User: The target is a YtkA-like domain-containing protein from a viral metagenome.

Target: MANSYLKGQTIKIEGRFSENGTAVDPAIVYVRTLNPANVAVDHAYGALPNDVTKVAAGHYRYDLLLDVSGTWTYRVEGAGTHVTAMEGVVTAHAPAWALW

Starting nanobody, numbered sequentially: QVQLQESGGGLVQAGGSLRLSCAASGSSYIILFMGWYRQAPGKEREFVAGINFVGETYYADSVKGRFTISRDNDTVYLQMNSLKPEDTAVYYCAALVLILSGPRRVRNYWGQGTQVTVSS

This is the structural model for those sequences.
Amino acid sequence: MANSYLKGQTIKIEGRFSENGTAVDPAIVYVRTLNPANVAVDHAYGALPNDVTKVAAGHYRYDLLLDVSGTWTYRVEGAGTHVTAMEGVVTAHAPAWALW
Amino acid sequence: QVQLQESGGGLVQAGGSLRLSCAASGSSYIILFMGWYRQAPGKEREFVAGINFVGETYYADSVKGRFTISRDNDTVYLQMNSLKPEDTAVYYCAALVLILSGPRRVRNYWGQGTQVTVSS
Repeated sequence: MANSYLKGQTIKIEGRFSENGTAVDPAIVYVRTLNPANVAVDHAYGALPNDVTKVAAGHYRYDLLLDVSGTWTYRVEGAGTHVTAMEGVVTAHAPAWALW
Repeated sequence: QVQLQESGGGLVQAGGSLRLSCAASGSSYIILFMGWYRQAPGKEREFVAGINFVGETYYADSVKGRFTISRDNDTVYLQMNSLKPEDTAVYYCAALVLILSGPRRVRNYWGQGTQVTVSS
């Protein structure tokens, strides 16, 4: 099932890290986003502007504003002692209205 | 854009101590994580110790209790005590850095390595 949204929506990107069923915090967590124009931006937990939050042990969140129509990809990276990654794809559709 | 300068390696008798240092320099960056890896002949490079930007420290099990990592501004130190012959390796400083010029990007930087030799 494809994840489809409207341009201008904010979505939650979440990453969960565990070892043998127990939540663990990697030394570094960051989120990479690639917008439809192929611009990649990295968002690191704890670096300004503090846009990656730790919700709980091993659980991180980044709120992504879909400000460009098209296909977005994202990757949540753990680095240091617990190296791992997860990826996702979402589509932002242009609004279809004539009054705006 | 970021440079790492290592120092402090050398030859030491088993049971001795050495202190490694690594200084980062450059412009428009934030150090997310900085630390040390080592590579012995015929082995893969392995993590030794690291410290993140809030001061949390991380150690490989093989060095816990013997090695201490610390940071002063953009310089990290590795105090290596109770050295053993199996600690003999090239030690590499490494940094994960958020580059602030242009789109923010995380990049890895590595030092040239410094030899540590522990004789029995």

Expert: All structures and binding effects here are computed predictions, not measurements.

User: What does V106D do in the nanobody's CDR3?

Expert: Val106 rests against the target's Tyr30 and Asp42, with a backbone hydrogen bond to the latter. The substitution is predicted to destabilize the complex. No reliable binding arrangement emerges, plausibly because the new carboxylate repels Asp42.

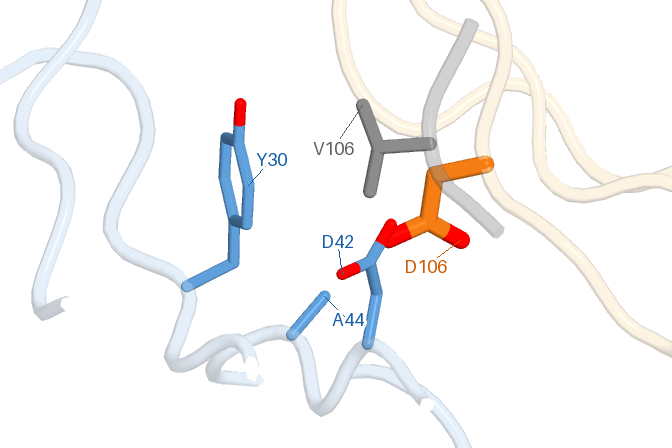
V106D overlaid on the earlier pose near target Tyr30, Asp42 and Ala44, with the old side chain gray, the new orange and the target blue. The close-ups each come from a single predicted structure, whose polar contacts are dashed; the text follows the consensus of the predictions, so the two can differ.

User: And F33G/Y58L?

Expert: Phe33 in CDR1 contacts target Ala27 and Ile28, while Tyr58 in CDR2 contacts Ala27 and Thr81. Predicted binding is reduced, and the pose becomes uncertain. Removing two rings probably costs nonpolar contact, though their effects cannot be separated.

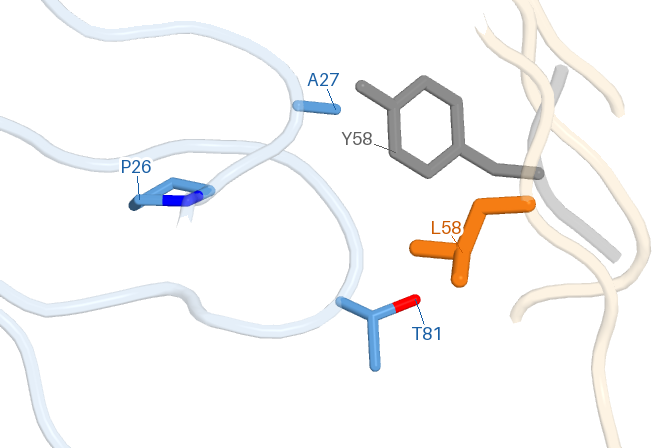
Y58L beside target Pro26, Ala27 and Thr81.

User: How about R104F/V106N?

Expert: Arg104 in CDR3 pairs backbone to backbone with target Asp42 and hydrogen-bonds to Leu48's backbone; Val106 covers Tyr30 and Asp42. This candidate comes out behind in the prediction, without a dependable pose. Phenylalanine has no side-chain donor and asparagine is polar, so either could be responsible.

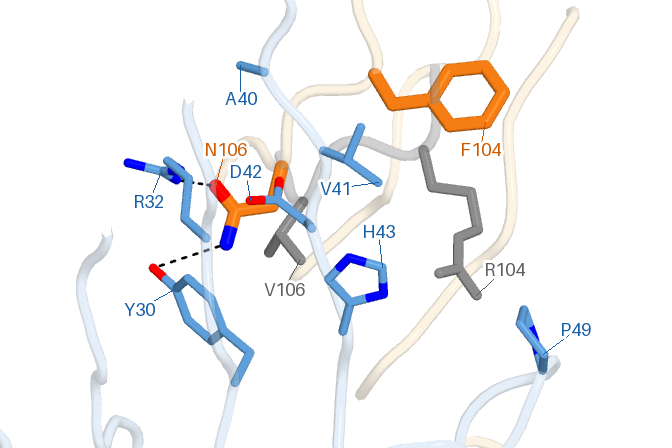
R104F/V106N near target Tyr30, Asp42 and their neighbors.

User: What happens with L32R?

Expert: Leu32 in CDR1 lies against target Ile28 and Ala44. Arginine is predicted to be harmful, leaving the docking unresolved. A long, charged side chain probably suits this nonpolar patch poorly.

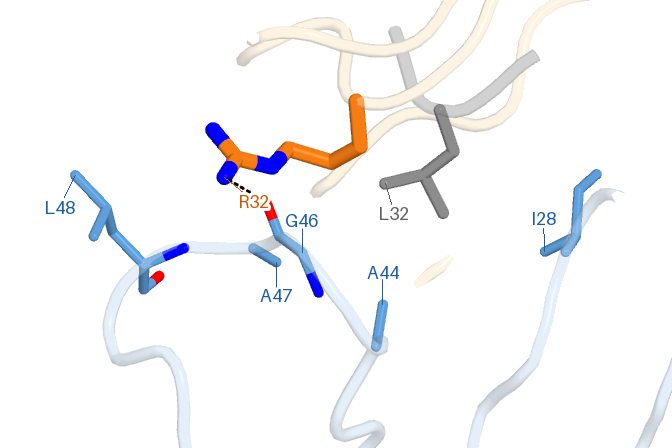
L32R near target Ile28, Ala44 and Leu48.

User: And F53V?

Expert: Phe53 in CDR2 leans on Gly46 in a target loop. Predicted binding is much stronger, making this the running best. Valine keeps that contact, and its compact shape may sit more easily against the loop's backbone.

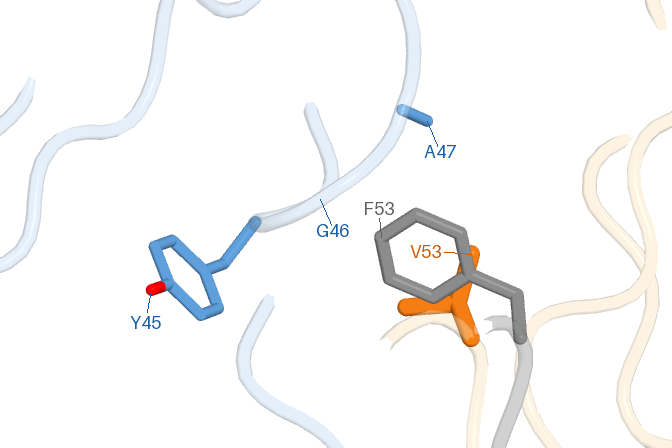
F53V beside target Tyr45, Gly46 and Ala47.

User: What about adding I30W/F33M?

Expert: Both are in CDR1, where Ile30 touches target Ala47 and Phe33 touches Ala27 and Ile28. Predicted binding is weaker than for the running best. Both positions keep their partners, and Trp30 adds Leu48. The binder's Arg104 trades its Leu48 hydrogen bond for one to His43 and a salt bridge with Asp51. These contacts don't readily explain the decline.

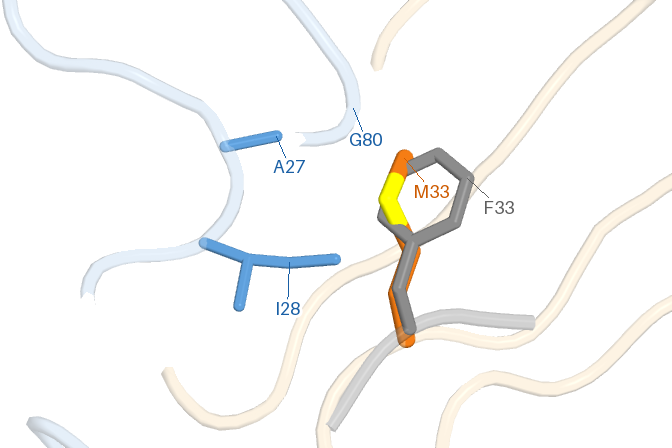
F33M near target Ala27, Ile28 and Gly80.

User: How does N52I fare?

Expert: Asn52 in CDR2 hydrogen-bonds to the backbone of target Ala27. The candidate comes out behind in the prediction. Isoleucine touches Ala27 and Ile28 but cannot make that bond, while the binder's Leu32 loses Ile28 and Phe33 loses Ala27. It may be displacing its neighbors.

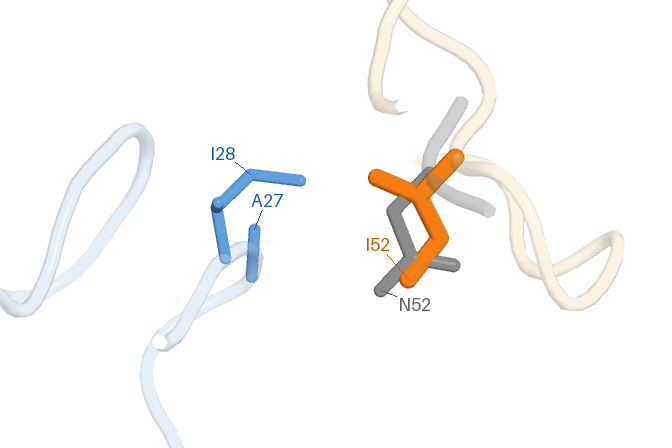
N52I beside target Ala27 and Ile28.

User: And V54Q?

Expert: Val54 in CDR2 only grazes target Tyr45 and Gly46. Predicted binding is essentially unchanged, so valine stays. Glutamine lies against Tyr45 and hydrogen-bonds to its backbone, perhaps merely replacing a bond to water.

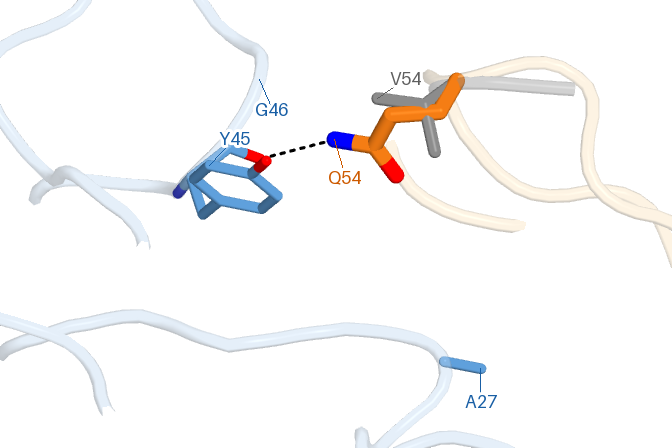
V54Q near target Ala27, Tyr45 and Gly46.

User: What does V54G/L96A do?

Expert: Val54 brushes that same loop, and Leu96 in CDR3 contacts target Ile28. The pair is predicted to be harmless but offers no gain and is not kept. Gly54 makes no consistent contact and Ala96 scarcely reaches Ile28, suggesting that neither original side chain contributes much.

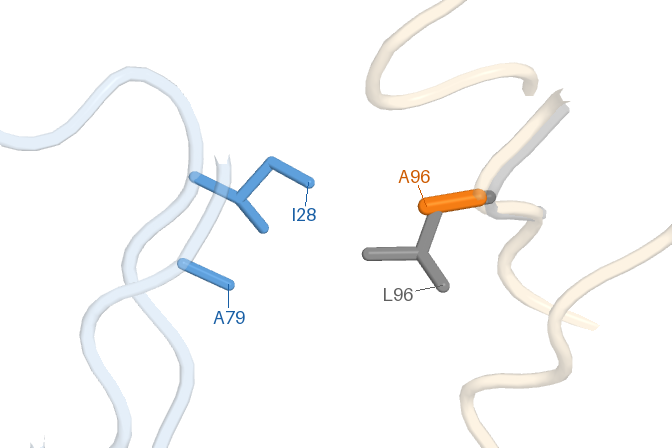
L96A near target Ile28 and Ala79.

User: And L96H?

Expert: This replaces the leucine against target Ile28. Histidine is predicted to stabilize the complex and joins Val53 in the running best. It still contacts Ile28. A flat, partly polar ring may fit better here, though no new contact explains the gain.

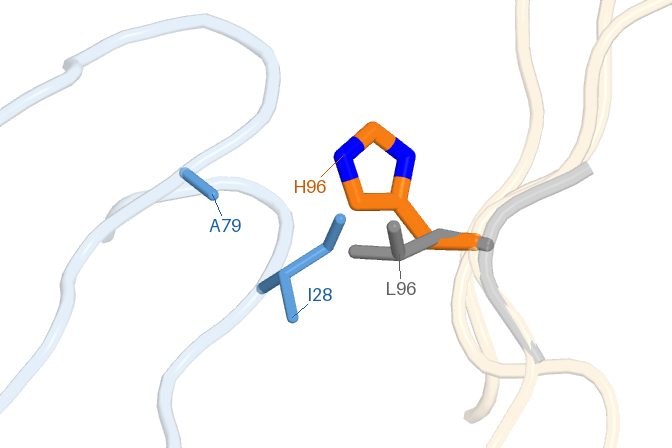
L96H near target Ile28 and Ala79.

User: What about V53I/L100T?

Expert: Val53 sits on target Gly46, while Leu100 in CDR3 has no consistent partner. Predicted binding is improved, and both substitutions enter the running best. Ile53 reaches Ala47 as well as Gly46, Thr100 stays clear, and the binder's Arg105 loses contact with Ala40. Isoleucine's extra reach could explain the gain, but neither substitution is isolated.

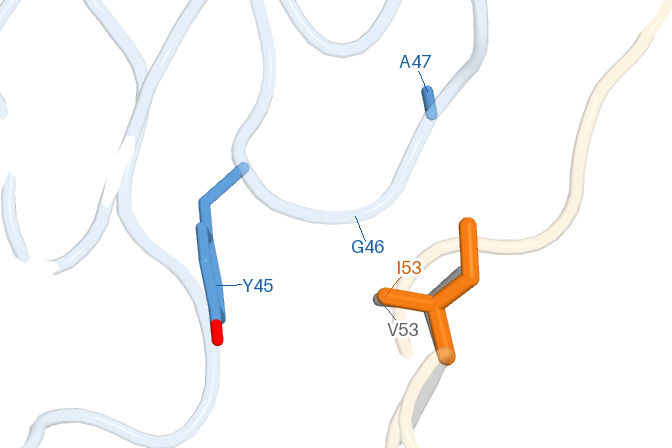
V53I beside target Tyr45, Gly46 and Ala47.

User: How does Y58K/V106F compare?

Expert: Tyr58 contacts target Ala27 and Thr81; Val106 contacts Tyr30 and Asp42. The pair is predicted to destabilize the complex severely. Yet those contacts persist, Lys58 hydrogen-bonds to Asp25's backbone, and Phe106 adds Ile28. The binder's Leu98 and Arg105 also gain Ala44 and Ala40, respectively. Crowding at 106 is possible, but the contacts don't establish a cause.

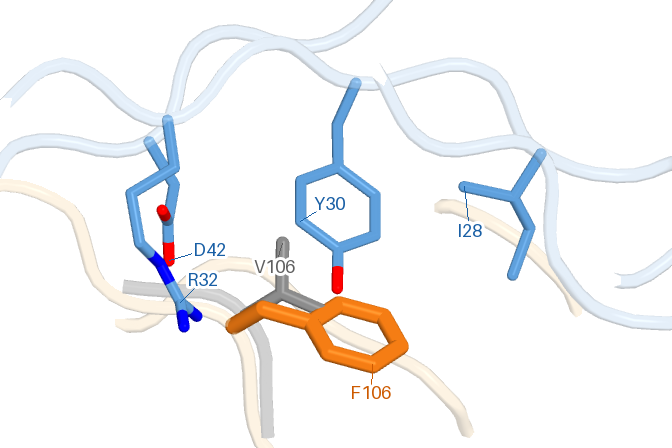
V106F near target Ile28, Tyr30, Arg32 and Asp42.

User: And I53L?

Expert: Ile53 spans target Gly46 and Ala47. Leucine comes out behind in the prediction. It keeps both partners, and the binder gains contacts with Gly80 and Ala40, but its Ile30 loses Ala47 and Val54 loses Tyr45. Branching next to the backbone, as in valine and isoleucine, may seat those neighbors better.

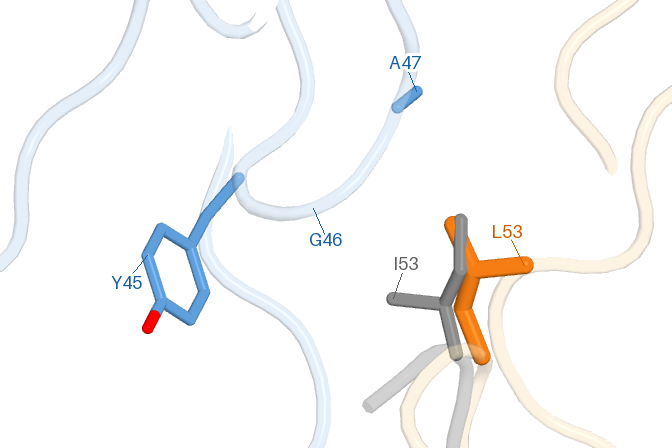
I53L beside target Tyr45, Gly46 and Ala47.

User: What does Y58N do?

Expert: Tyr58 lies across target Ala27 and Thr81. Predicted binding is about the same, and tyrosine stays. Asparagine retains only Thr81, so the ring and its Ala27 contact appear dispensable.

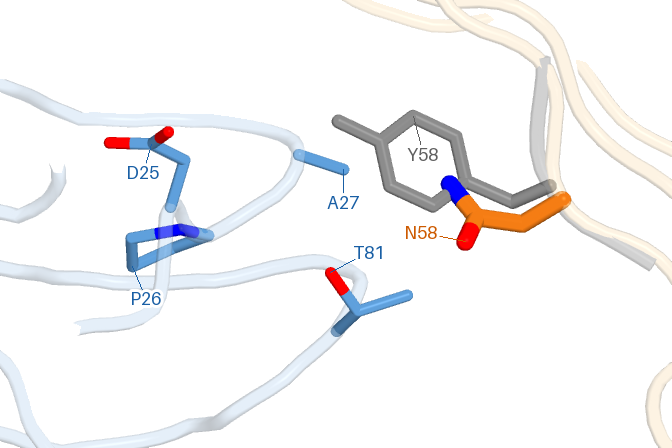
Y58N near target Asp25, Pro26, Ala27 and Thr81.

User: And L32V/P103A?

Expert: Leu32 touches target Ile28 and Ala44, and Pro103 in CDR3 touches Val39. Predicted binding is reduced. Val32 swaps Ile28 for Tyr30, while Ala103 only skims Ala40 and Val41. Elsewhere, the binder's His96 hydrogen-bonds to Tyr30, Leu98 gains Ala44, Arg105 gains Ala40, and Ile30 loses Ala47. Losing either leucine's reach or proline's rigidity could outweigh the additions.

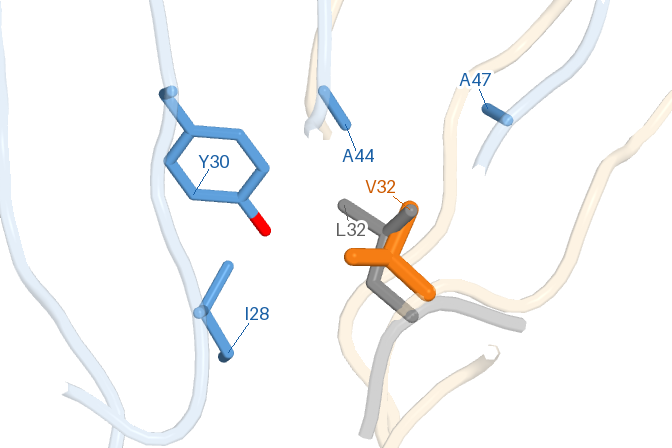
L32V near target Ile28, Tyr30, Ala44 and Ala47.

User: How about Y58I/L98D?

Expert: Tyr58 rests on target Ala27 and Thr81, and Leu98 in CDR3 on Asp42. Predicted binding is far weaker, with no trustworthy pose. Repulsion between Asp98 and target Asp42 is a likely cause, echoing V106D, although Ile58 may contribute.

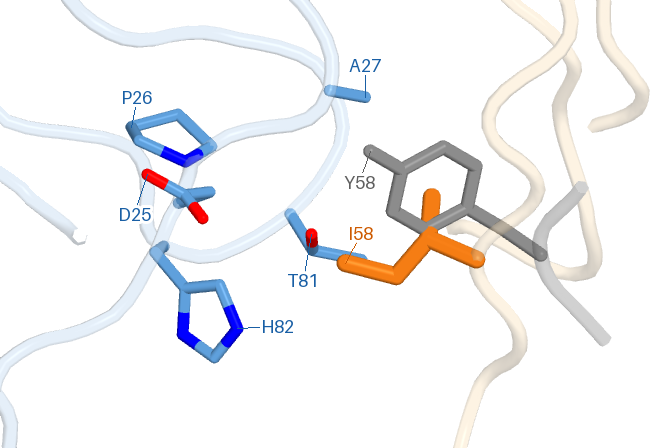
Y58I near target Ala27, Thr81 and their neighbors.

User: And F33I/H96F?

Expert: Phe33 contacts target Ala27 and Ile28, and His96 also meets Ile28. The candidate comes out far behind in the prediction. Both replacements keep Ile28, but Ile33 misses Ala27; the binder's Val54 loses Tyr45 while Arg105 gains Ala40. Losing the ring at 33 or the polarity at 96 could be responsible.

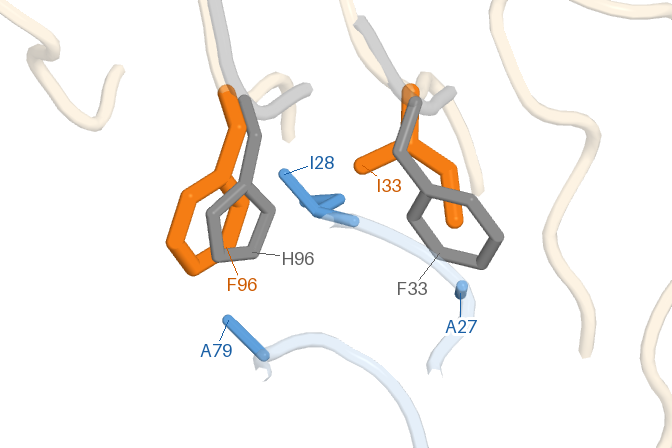
F33I/H96F near target Ala27, Ile28 and Ala79.

User: Which design is best overall?

Expert: The one carrying F53I/L96H/L100T, whose predicted binding is far stronger than the starting nanobody's, with a confidently modelled interface.

Final sequence: QVQLQESGGGLVQAGGSLRLSCAASGSSYIILFMGWYRQAPGKEREFVAGINIVGETYYADSVKGRFTISRDNDTVYLQMNSLKPEDTAVYYCAAHVLITSGPRRVRNYWGQGTQVTVSS

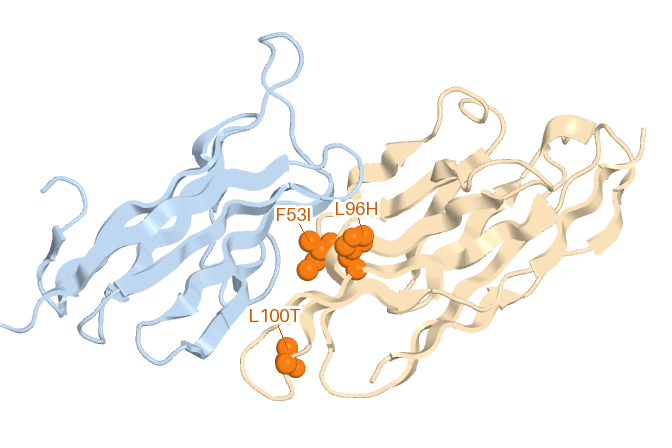
The final complex, with the target pale blue, the binder pale orange and the changed side chains as orange spheres.

User: What does this target want from a binder?

Expert: The predictions favor a compact, beta-branched side chain at binder position 53, against target Gly46 and Ala47. Around target Ala27 and Ile28, they favor Leu32, His96 and the hydrogen bond from Asn52. Phe33 also seems worth keeping, though it was only ever changed alongside another residue.

At target Asp42, the favored design has backbone hydrogen bonds involving binder positions 104 and 106, with nonpolar Leu98 and Val106 alongside. Positions 54 and 58 look more forgiving, accepting glutamine and asparagine respectively.

The predictions argue against acidic residues facing target Asp42, arginine at binder position 32, isoleucine at 52, and phenylalanine or leucine at 53. Extra contacts alone do not reliably improve predicted binding.